User: What is the starting design, and how does it sit on its target?

Target, a 3-oxoacyl-[acyl-carrier-protein] reductase from unclassified Oscillospiraceae: MALKEEAFVLGSYRAMNEKLSSLNETYPDRLTTFELDISDRDKTGDTVRKAVRSFGGIDAVINCIGVTSPAPLFSADPDEWEKTVQTDLFSAFRIMQSVIVPLVSRRGGAVVNISSVYGSRGGIGQSSYCAAKAGIEGLTRAAALELAGKNIRVNAVAPGFIETNMTDVLDERFRQKALSEIPMKRFGTADEVAALCLFLISDAAAYITGQTFTADGGLSI

Starting minibinder: MRFRGRFRFKGFEIEVVQDGDEITVEIEDADDPDLPPIEAVYEAVDDDVEDEDLEDAVIAALLKLDVAEDLSLDEIEEAVERFKERL

Structure prediction before any mutation:
Amino acid sequence: MALKEEAFVLGSYRAMNEKLSSLNETYPDRLTTFELDISDRDKTGDTVRKAVRSFGGIDAVINCIGVTSPAPLFSADPDEWEKTVQTDLFSAFRIMQSVIVPLVSRRGGAVVNISSVYGSRGGIGQSSYCAAKAGIEGLTRAAALELAGKNIRVNAVAPGFIETNMTDVLDERFRQKALSEIPMKRFGTADEVAALCLFLISDAAAYITGQTFTADGGLSI
Amino acid sequence: MRFRGRFRFKGFEIEVVQDGDEITVEIEDADDPDLPPIEAVYEAVDDDVEDEDLEDAVIAALLKLDVAEDLSLDEIEEAVERFKERL
């Protein structure tokens, strides 16, 4: 497998930084991560373009921004609902938009958007998150069609339950219920999601675009 | 820092104008001047505009033209190389 890669990984908060740490340790000279302040919609593009310029260009992007605002549908605060969509979906669009010119300048590349099994499956109390993640999968298909002629592949990875420091503080009852629903009877690891992302940005995935790949231990079958 | 350059590519007249950190690229169909020009406004990465910013602005404008013209990567690269001759 050709290991000719530069990856640009965006994390929104502490849990995502832990997932990104394993990638950074494996490919320290080829992977750069940074924290994106998504509270200013106008600055997302500028921040990304500055980061790309400082790296000397990019060949791949892994976009893993995501937050939730749990609430029953009947009582969800419309402002918080909209904010979740802005954070999770609109930011993915702005990031992708900001890297198209750099990717074309290097004669192509690959984009991986982190979705969620909730994007296709849904989740009680998670209507804004589910909507945003389903939207990311639609955006992935649209971008893949548009960019294929420019040698840019666009795919999504939809994780299920993944071990993080945040999952260490989960209610034990919730954890046992989740495990009972997962056919493989364990949470996945950040390394397992990262390995799939690395495959998708590599030349081994050269004929793969517009697809969403579920990594959930069989949860959503 | 100001730049103004003009070049032709595949029957199109392309003009690049830099004013501060803002770069405007206009593409006119030389064979049909009644068509409105395609305009792309590109903001440089920072206040120190570099040749890469001008080249990226040209690529952004070509991607707008691509919607109608279905440009290949080779054609985009050729247009950028022609622009670099004006730098």
């Amino acid at each position: 497998m050709a290991l000719k890669e530069e990856a640009f990984v965006l994390g929104s908060y502490r849990a995502m930084n832990e997932k990104l740490s394993s990638l950074n340790e494996t490919y320290p000279d080829r992977l750069t991560t940074f924290e994106l302040d998504i509270s200013d919609r106008d600055k997302t593009g500028d921040t990304v373009r500055k980061a790309v310029r400082s790296f000397g260009g990019i060949d791949a992007v892994i976009n893993c921004i995501g937050v939730t605002s749990p609430a029953p549908l009947f009582s969800a605060d419309p402002d918080e609902w909209e904010k979740t969509v802005q954070t999770d979906l609109f930011s993915a669009f702005r990031i992708m938009q900001s890297v198209i010119v750099p990717l074309v300048s290097r004669r192509g590349g690959a984009v991986v958007n982190i979705s969620s099994v909730y994007g296709s499956r849904g989740g009680i109390g998670q209507s804004s998150y589910c909507a945003a993640k389903a939207g990311i999968e639609g955006l992935t298909r649209a971008a893949a069609l548009e960019l294929a002629g420019k040698n840019i592949r666009v795919n999504a990875v939809a994780p299920g339950f993944i071990e993080t420091n945040m999952t260490d503080v989960l209610d034990e009852r919730f954890r046992q219920k989740a495990l009972s629903e997962i056919p493989m009877k364990r949470f996945g690891t950040a390394d397992e999601v990262a390995a799939l992302c690395l495959f998708l940005i590599s030349d081994a995935a050269a004929y793969i675009t517009g697809q969403t790949f579920t990594a959930d231990g069989g949860l959503s079958i | 820092m100001r730049f103004r350059g003009r070049f032709r590519f595949k029957g199109f007249e392309i003009e690049v104008v830099q004013d501060g950190d803002e770069i405007t690229v206009e593409i006119e169909d030389a064979d049909d001047p009644d068509l409105p020009p395609i305009e792309a406004v590109y903001e440089a990465v920072d206040d120190d505009v570099e040749d890469e910013d001008l080249e990226d602005a040209v690529i952004a404008a070509l991607l707008k033209l691509d919607v109608a013209e279905d440009l290949s990567l080779d054609e985009i690269e050729e247009a950028v190389e022609r622009f670099k001759e004006r730098l």

Expert: The binder's fourth strand meets target Arg49. Its first helix lays Ile59 and Leu63 on the patch formed by target Val101, Val104 and Ser105, while its acidic residues pair with target Arg53, Arg107 and Lys150. All structures and binding outcomes here are computed, not measured.

User: The first step puts alanine in place of Leu73, histidine in place of Asp74 and alanine in place of Glu77. The leucine rests on target Arg107 and Lys150, and both acids pair with Arg107. Does affinity rise or fall?

Expert: It is predicted to fall. Ala73 still touches target Lys150 and adds a backbone hydrogen bond to Gly149, but Arg107 loses its salt bridges, a likely cost.

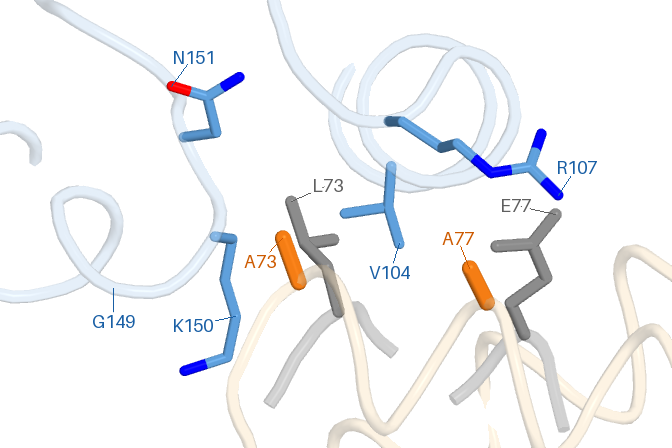
Alanines at 73 and 77 near target Arg107 and Lys150, with old side chains gray, new ones orange and target residues blue. The close-ups each come from a single predicted structure, whose polar contacts are dashed; the text follows the consensus of the predictions, so the two can differ.

User: Take glutamine in place of Asp53 and tyrosine in place of Asp56. Both acids pair with target Arg53, and Asp56 touches Val101. Stronger, weaker or no change?

Expert: Essentially no predicted change, so the baseline, the best design so far, stays. Tyr56 packs against target Val101, Pro102 and Ser105. Arg53 loses binder partners 52, 53 and 56, but new salt bridges from binder Asp46 and Glu43 may compensate.

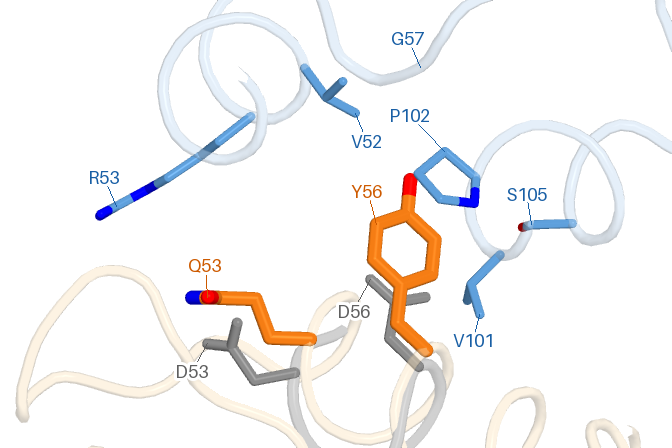
Gln53 and Tyr56 near target Arg53, Val101 and Ser105.

User: Would aspartate in place of Glu43, proline in place of Ala44 and glutamate in place of Asp66 tighten or loosen the grip? Glu43's backbone bonds to target Arg49, Ala44 grazes it, and Asp66 pairs with Lys150.

Expert: Loosen it greatly, in the prediction. The backbone bond survives, but Glu66 misses target Lys150, suggesting that reach matters as well as charge. Proline could also strain the loop.

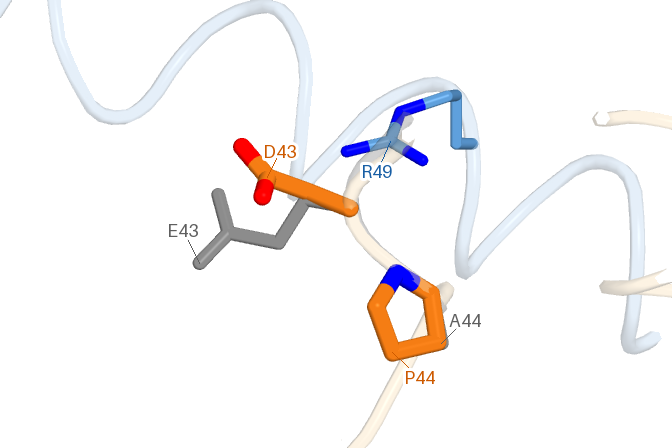
Asp43 and Pro44 beside target Arg49.

User: How does it bind with lysine in place of Glu52, proline in place of Ala60 and tyrosine in place of Leu71? Glu52 pairs with target Arg53, Ala60 brushes Val101, and Leu71's backbone bonds to Lys150.

Expert: Far more weakly, by prediction, with no reliable placement. Lysine may repel target Arg53, and proline may break the helix.

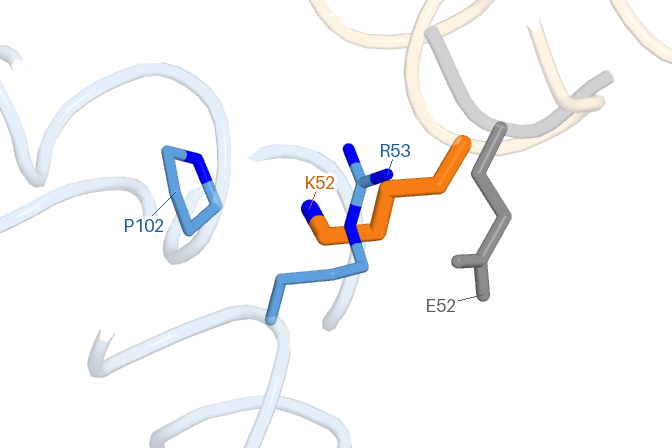
Lys52 near target Arg53, overlaid on the baseline pose.

User: Is affinity gained or lost with glycine in place of Asp66, target Lys150's partner, and leucine in place of Ile76, which touches Val104 and Lys150?

Expert: A large loss is predicted. Binder Leu63 now reaches target Lys150, but the salt bridge disappears and Leu76 leaves Val104. Either loss could matter.

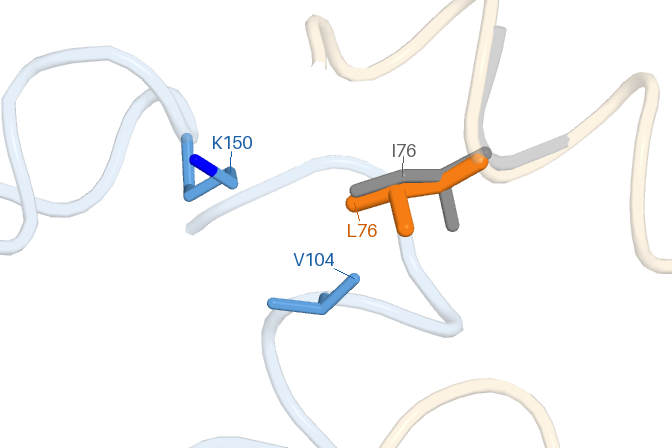
Leu76 with target Val104 and Lys150.

User: Next come alanine in place of Val45, aspartate in place of Glu50 and methionine in place of Ile59. Val45 lies against target Arg49, Lys50 and Arg53, Glu50 pairs with Arg53, and Ile59 covers the valine patch. Stronger, weaker or unchanged?

Expert: Much weaker, as modelled. Asp50 and Met59 keep their partners, while Ala45 hardly reaches the target. Lost packing against the long basic side chains is a plausible cause.

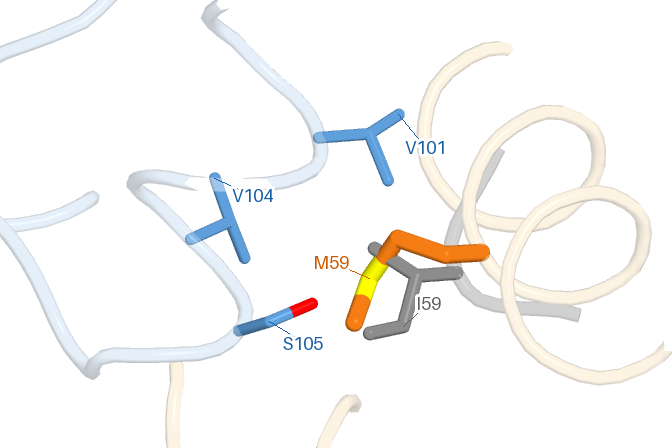
Met59 against target Val101, Val104 and Ser105.

User: What happens to the grip with serine in place of Ile59, on that patch, and glutamate in place of Asp66, opposite target Lys150?

Expert: It is expected to loosen sharply, and no dependable arrangement emerges. Small, polar serine probably covers the valines poorly, though Glu66 may share the blame.

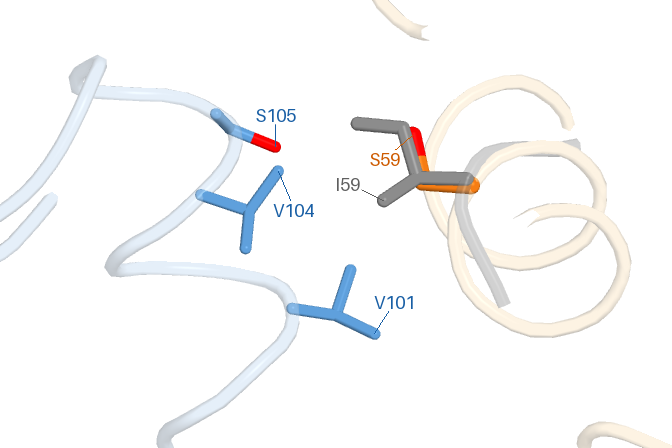
Ser59 facing target Val101, Val104 and Ser105.

User: Describe binding with tyrosine in place of Glu43, which bonds to target Arg49 near Asp46, and glutamate in place of Leu73, which rests on Arg107 and Lys150.

Expert: It is predicted to be weaker than the baseline. Tyr43 keeps the backbone bond, but Glu73 only skims target Arg107 and Lys150. Their hydrocarbon stems seem to favor a nonpolar neighbor here.

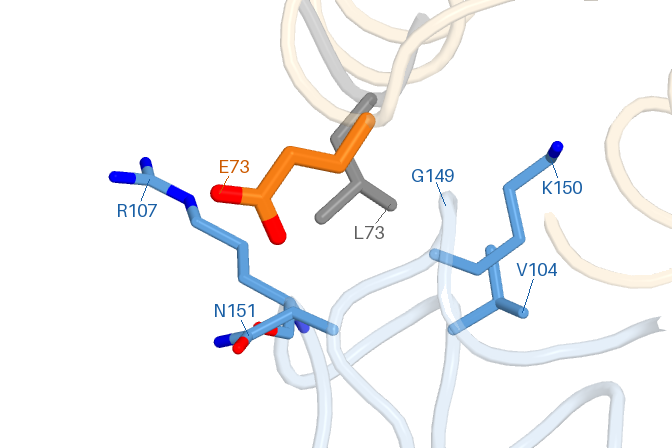
Glu73 near target Arg107 and Lys150.

User: Consider isoleucine in place of Glu52, phenylalanine in place of Ile59 and glutamine in place of Leu73. The originals meet target Arg53, the valine patch and the Arg107–Lys150 pair, respectively. Does affinity rise or fall?

Expert: Predicted affinity falls steeply, and the binder's position is uncertain. The ring may crowd the patch, but no swap can be singled out.

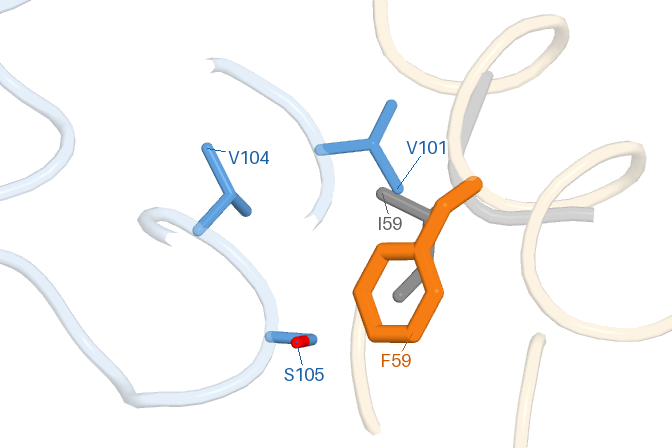
Phe59 by target Val101, Val104 and Ser105.

User: How would you sort tryptophan in place of Tyr42, which grazes target Arg49, with glutamine in place of Glu52, Arg53's partner?

Expert: As a stronger predicted binder, and both swaps enter the baseline. Trp42 packs against target Arg49 and Val101, while Gln52 still leans on Arg53 without the salt bridge. The broader ring plausibly buries more surface, though its effect isn't isolated.

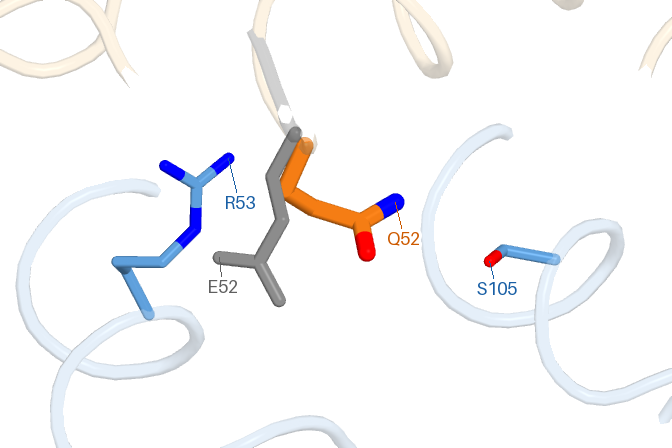
Gln52 near target Arg53 and Ser105.

User: Would glutamate in place of Asp31, arginine in place of Glu43 and glutamate in place of binder Asp46 tighten or loosen the grip? Only Glu43 has steady contact, bonding to target Arg49 near the target's Asp46.

Expert: Neither, the prediction suggests, so the baseline stays. Arg43 removes the like-charge pairing but forms no salt bridge. Glu46 just brushes target Lys50, and Glu31 stays clear.

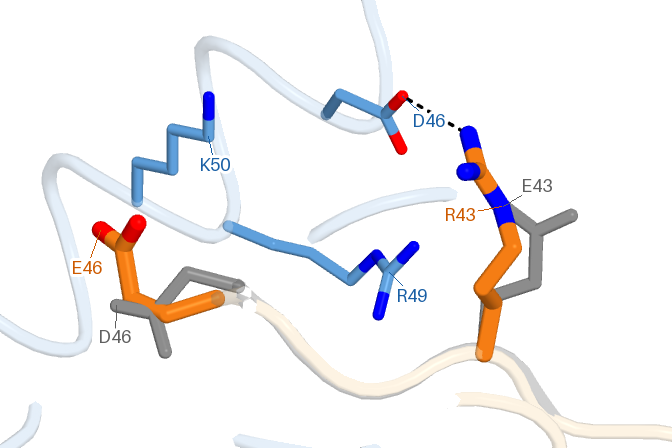
Arg43 and Glu46 near target Asp46, Arg49 and Lys50.

User: How does it bind with threonine in place of Asp21, arginine in place of Glu43 and leucine in place of Ala60? Asp21 makes no lasting contact, Glu43 sits as before, and Ala60 brushes target Val101.

Expert: More tightly, by prediction, and all three carry forward. Leu60 packs on target Val101, and Arg43 now pairs with target Asp46 despite nearby Arg49. Thr21 stays off the interface. Since Arg43 brought no gain in the previous combination, Leu60's packing may be important.

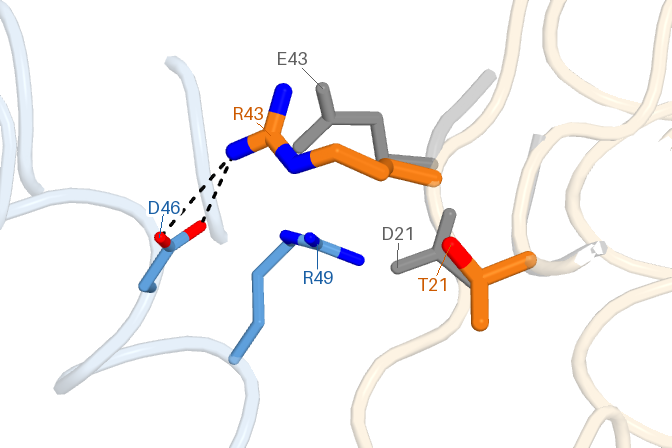
Arg43 and Thr21, shown with target Asp46 and Arg49.

User: Is affinity gained or lost with tryptophan in place of Arg43, aspartate in place of Ala44 and serine in place of Glu77? These lie at target Asp46, Arg49 and Arg107, respectively.

Expert: The predicted loss is large. Asp44 pairs with target Arg53 and Ser77 hydrogen-bonds to Arg107, but the salt bridges from 43 and 77 vanish. Arg53 also leaves binder Val45, Gln52 and Asp56, so the new pairing may displace more useful ones.

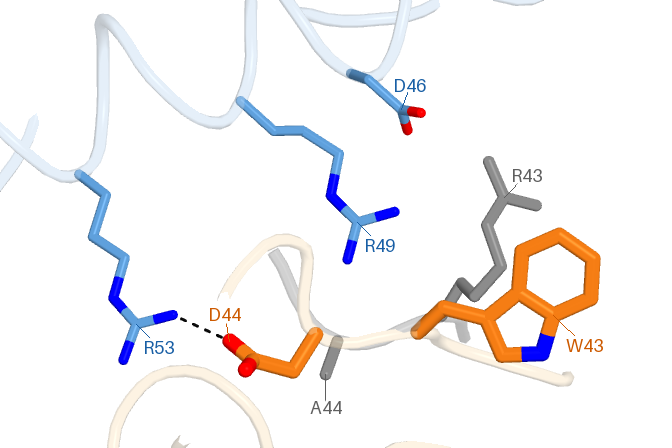
Trp43 and Asp44 near target Asp46, Arg49 and Arg53.

User: Take aspartate in place of Val45, phenylalanine in place of Ile59 and tryptophan in place of Asp66, now against target Arg49, the valine patch and Lys150. Stronger, weaker or unchanged?

Expert: Far weaker in the prediction, without a trustworthy pose. Lost packing, crowding and a missing charge pair could each contribute.

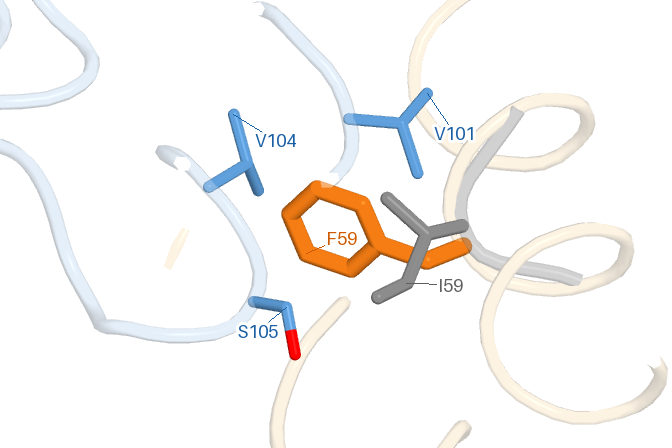
Phe59 at target Val101, Val104 and Ser105, overlaid on the baseline pose.

User: What about the grip with tyrosine in place of Ala44, tyrosine in place of Asp66 and glutamine in place of Leu73? Ala44 grazes target Arg49, Asp66 pairs with Lys150, and Leu73 rests on Lys150 and Arg107.

Expert: It is predicted to loosen greatly, leaving the docking unresolved. Disturbing both charge and packing around target Lys150 may be responsible.

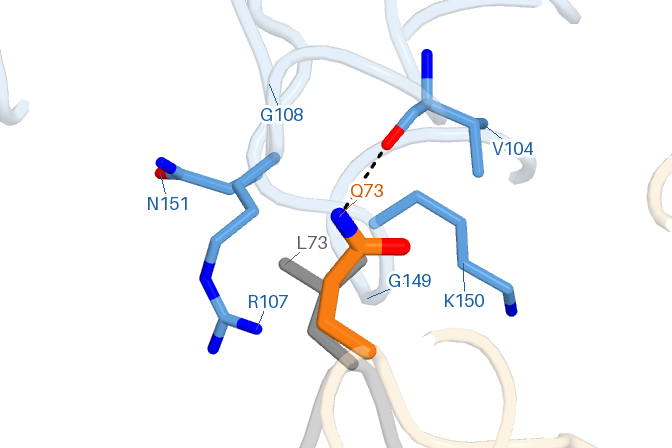
Gln73 near target Arg107 and Lys150.

User: Describe binding with glutamate in place of binder Asp46, leucine in place of Phe83 and leucine in place of Arg86. Only Asp46 reaches the target, skimming Lys50 and Arg53.

Expert: Predicted binding roughly matches the baseline, which stays. Glu46 grazes target Lys50 and neither leucine engages, so little changes at the interface.

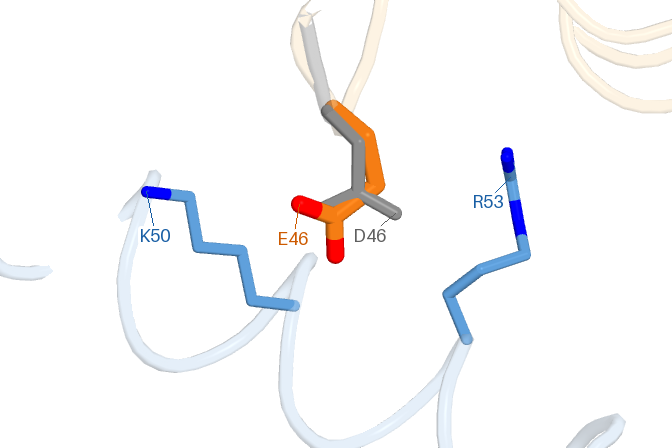
Glu46 near target Lys50 and Arg53.

User: Which design comes out best, and what does this target want?

Expert: The best adds Thr21, Trp42, Arg43, Gln52 and Leu60 to the start, with stronger predicted binding and a confidently modelled interface.

Final design: MRFRGRFRFKGFEIEVVQDGTEITVEIEDADDPDLPPIEAVWRAVDDDVEDQDLEDAVILALLKLDVAEDLSLDEIEEAVERFKERL

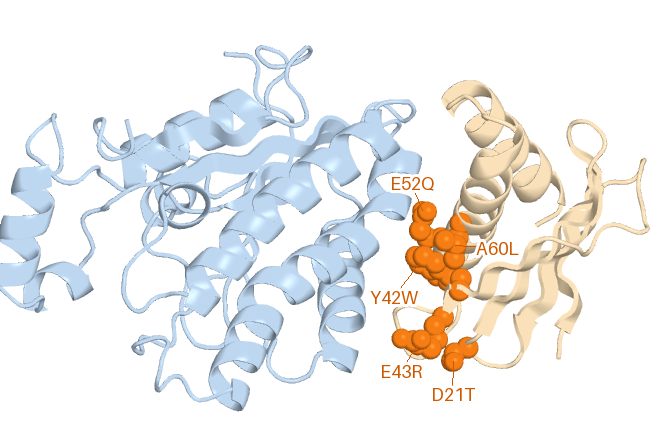
The final complex, target pale blue and binder pale orange, with changed side chains as orange spheres.

The predictions favor nonpolar cover for target Val101 and Val104, from binder Trp42, Ile59, Leu60, Leu63 and Ile76, with Val45 and Leu73 against the stems of basic side chains. Around that, they favor Asp66 for target Lys150, acids at 74 and 77 for Arg107, and possibly Arg43 for target Asp46. The acids around target Arg53 appear more replaceable.

Because the swaps come in groups, the cautions are inferences: avoid shrinking or charging 45 and 73, replacing Ile59 or Asp66 even with similar residues, and putting proline in the interface helix.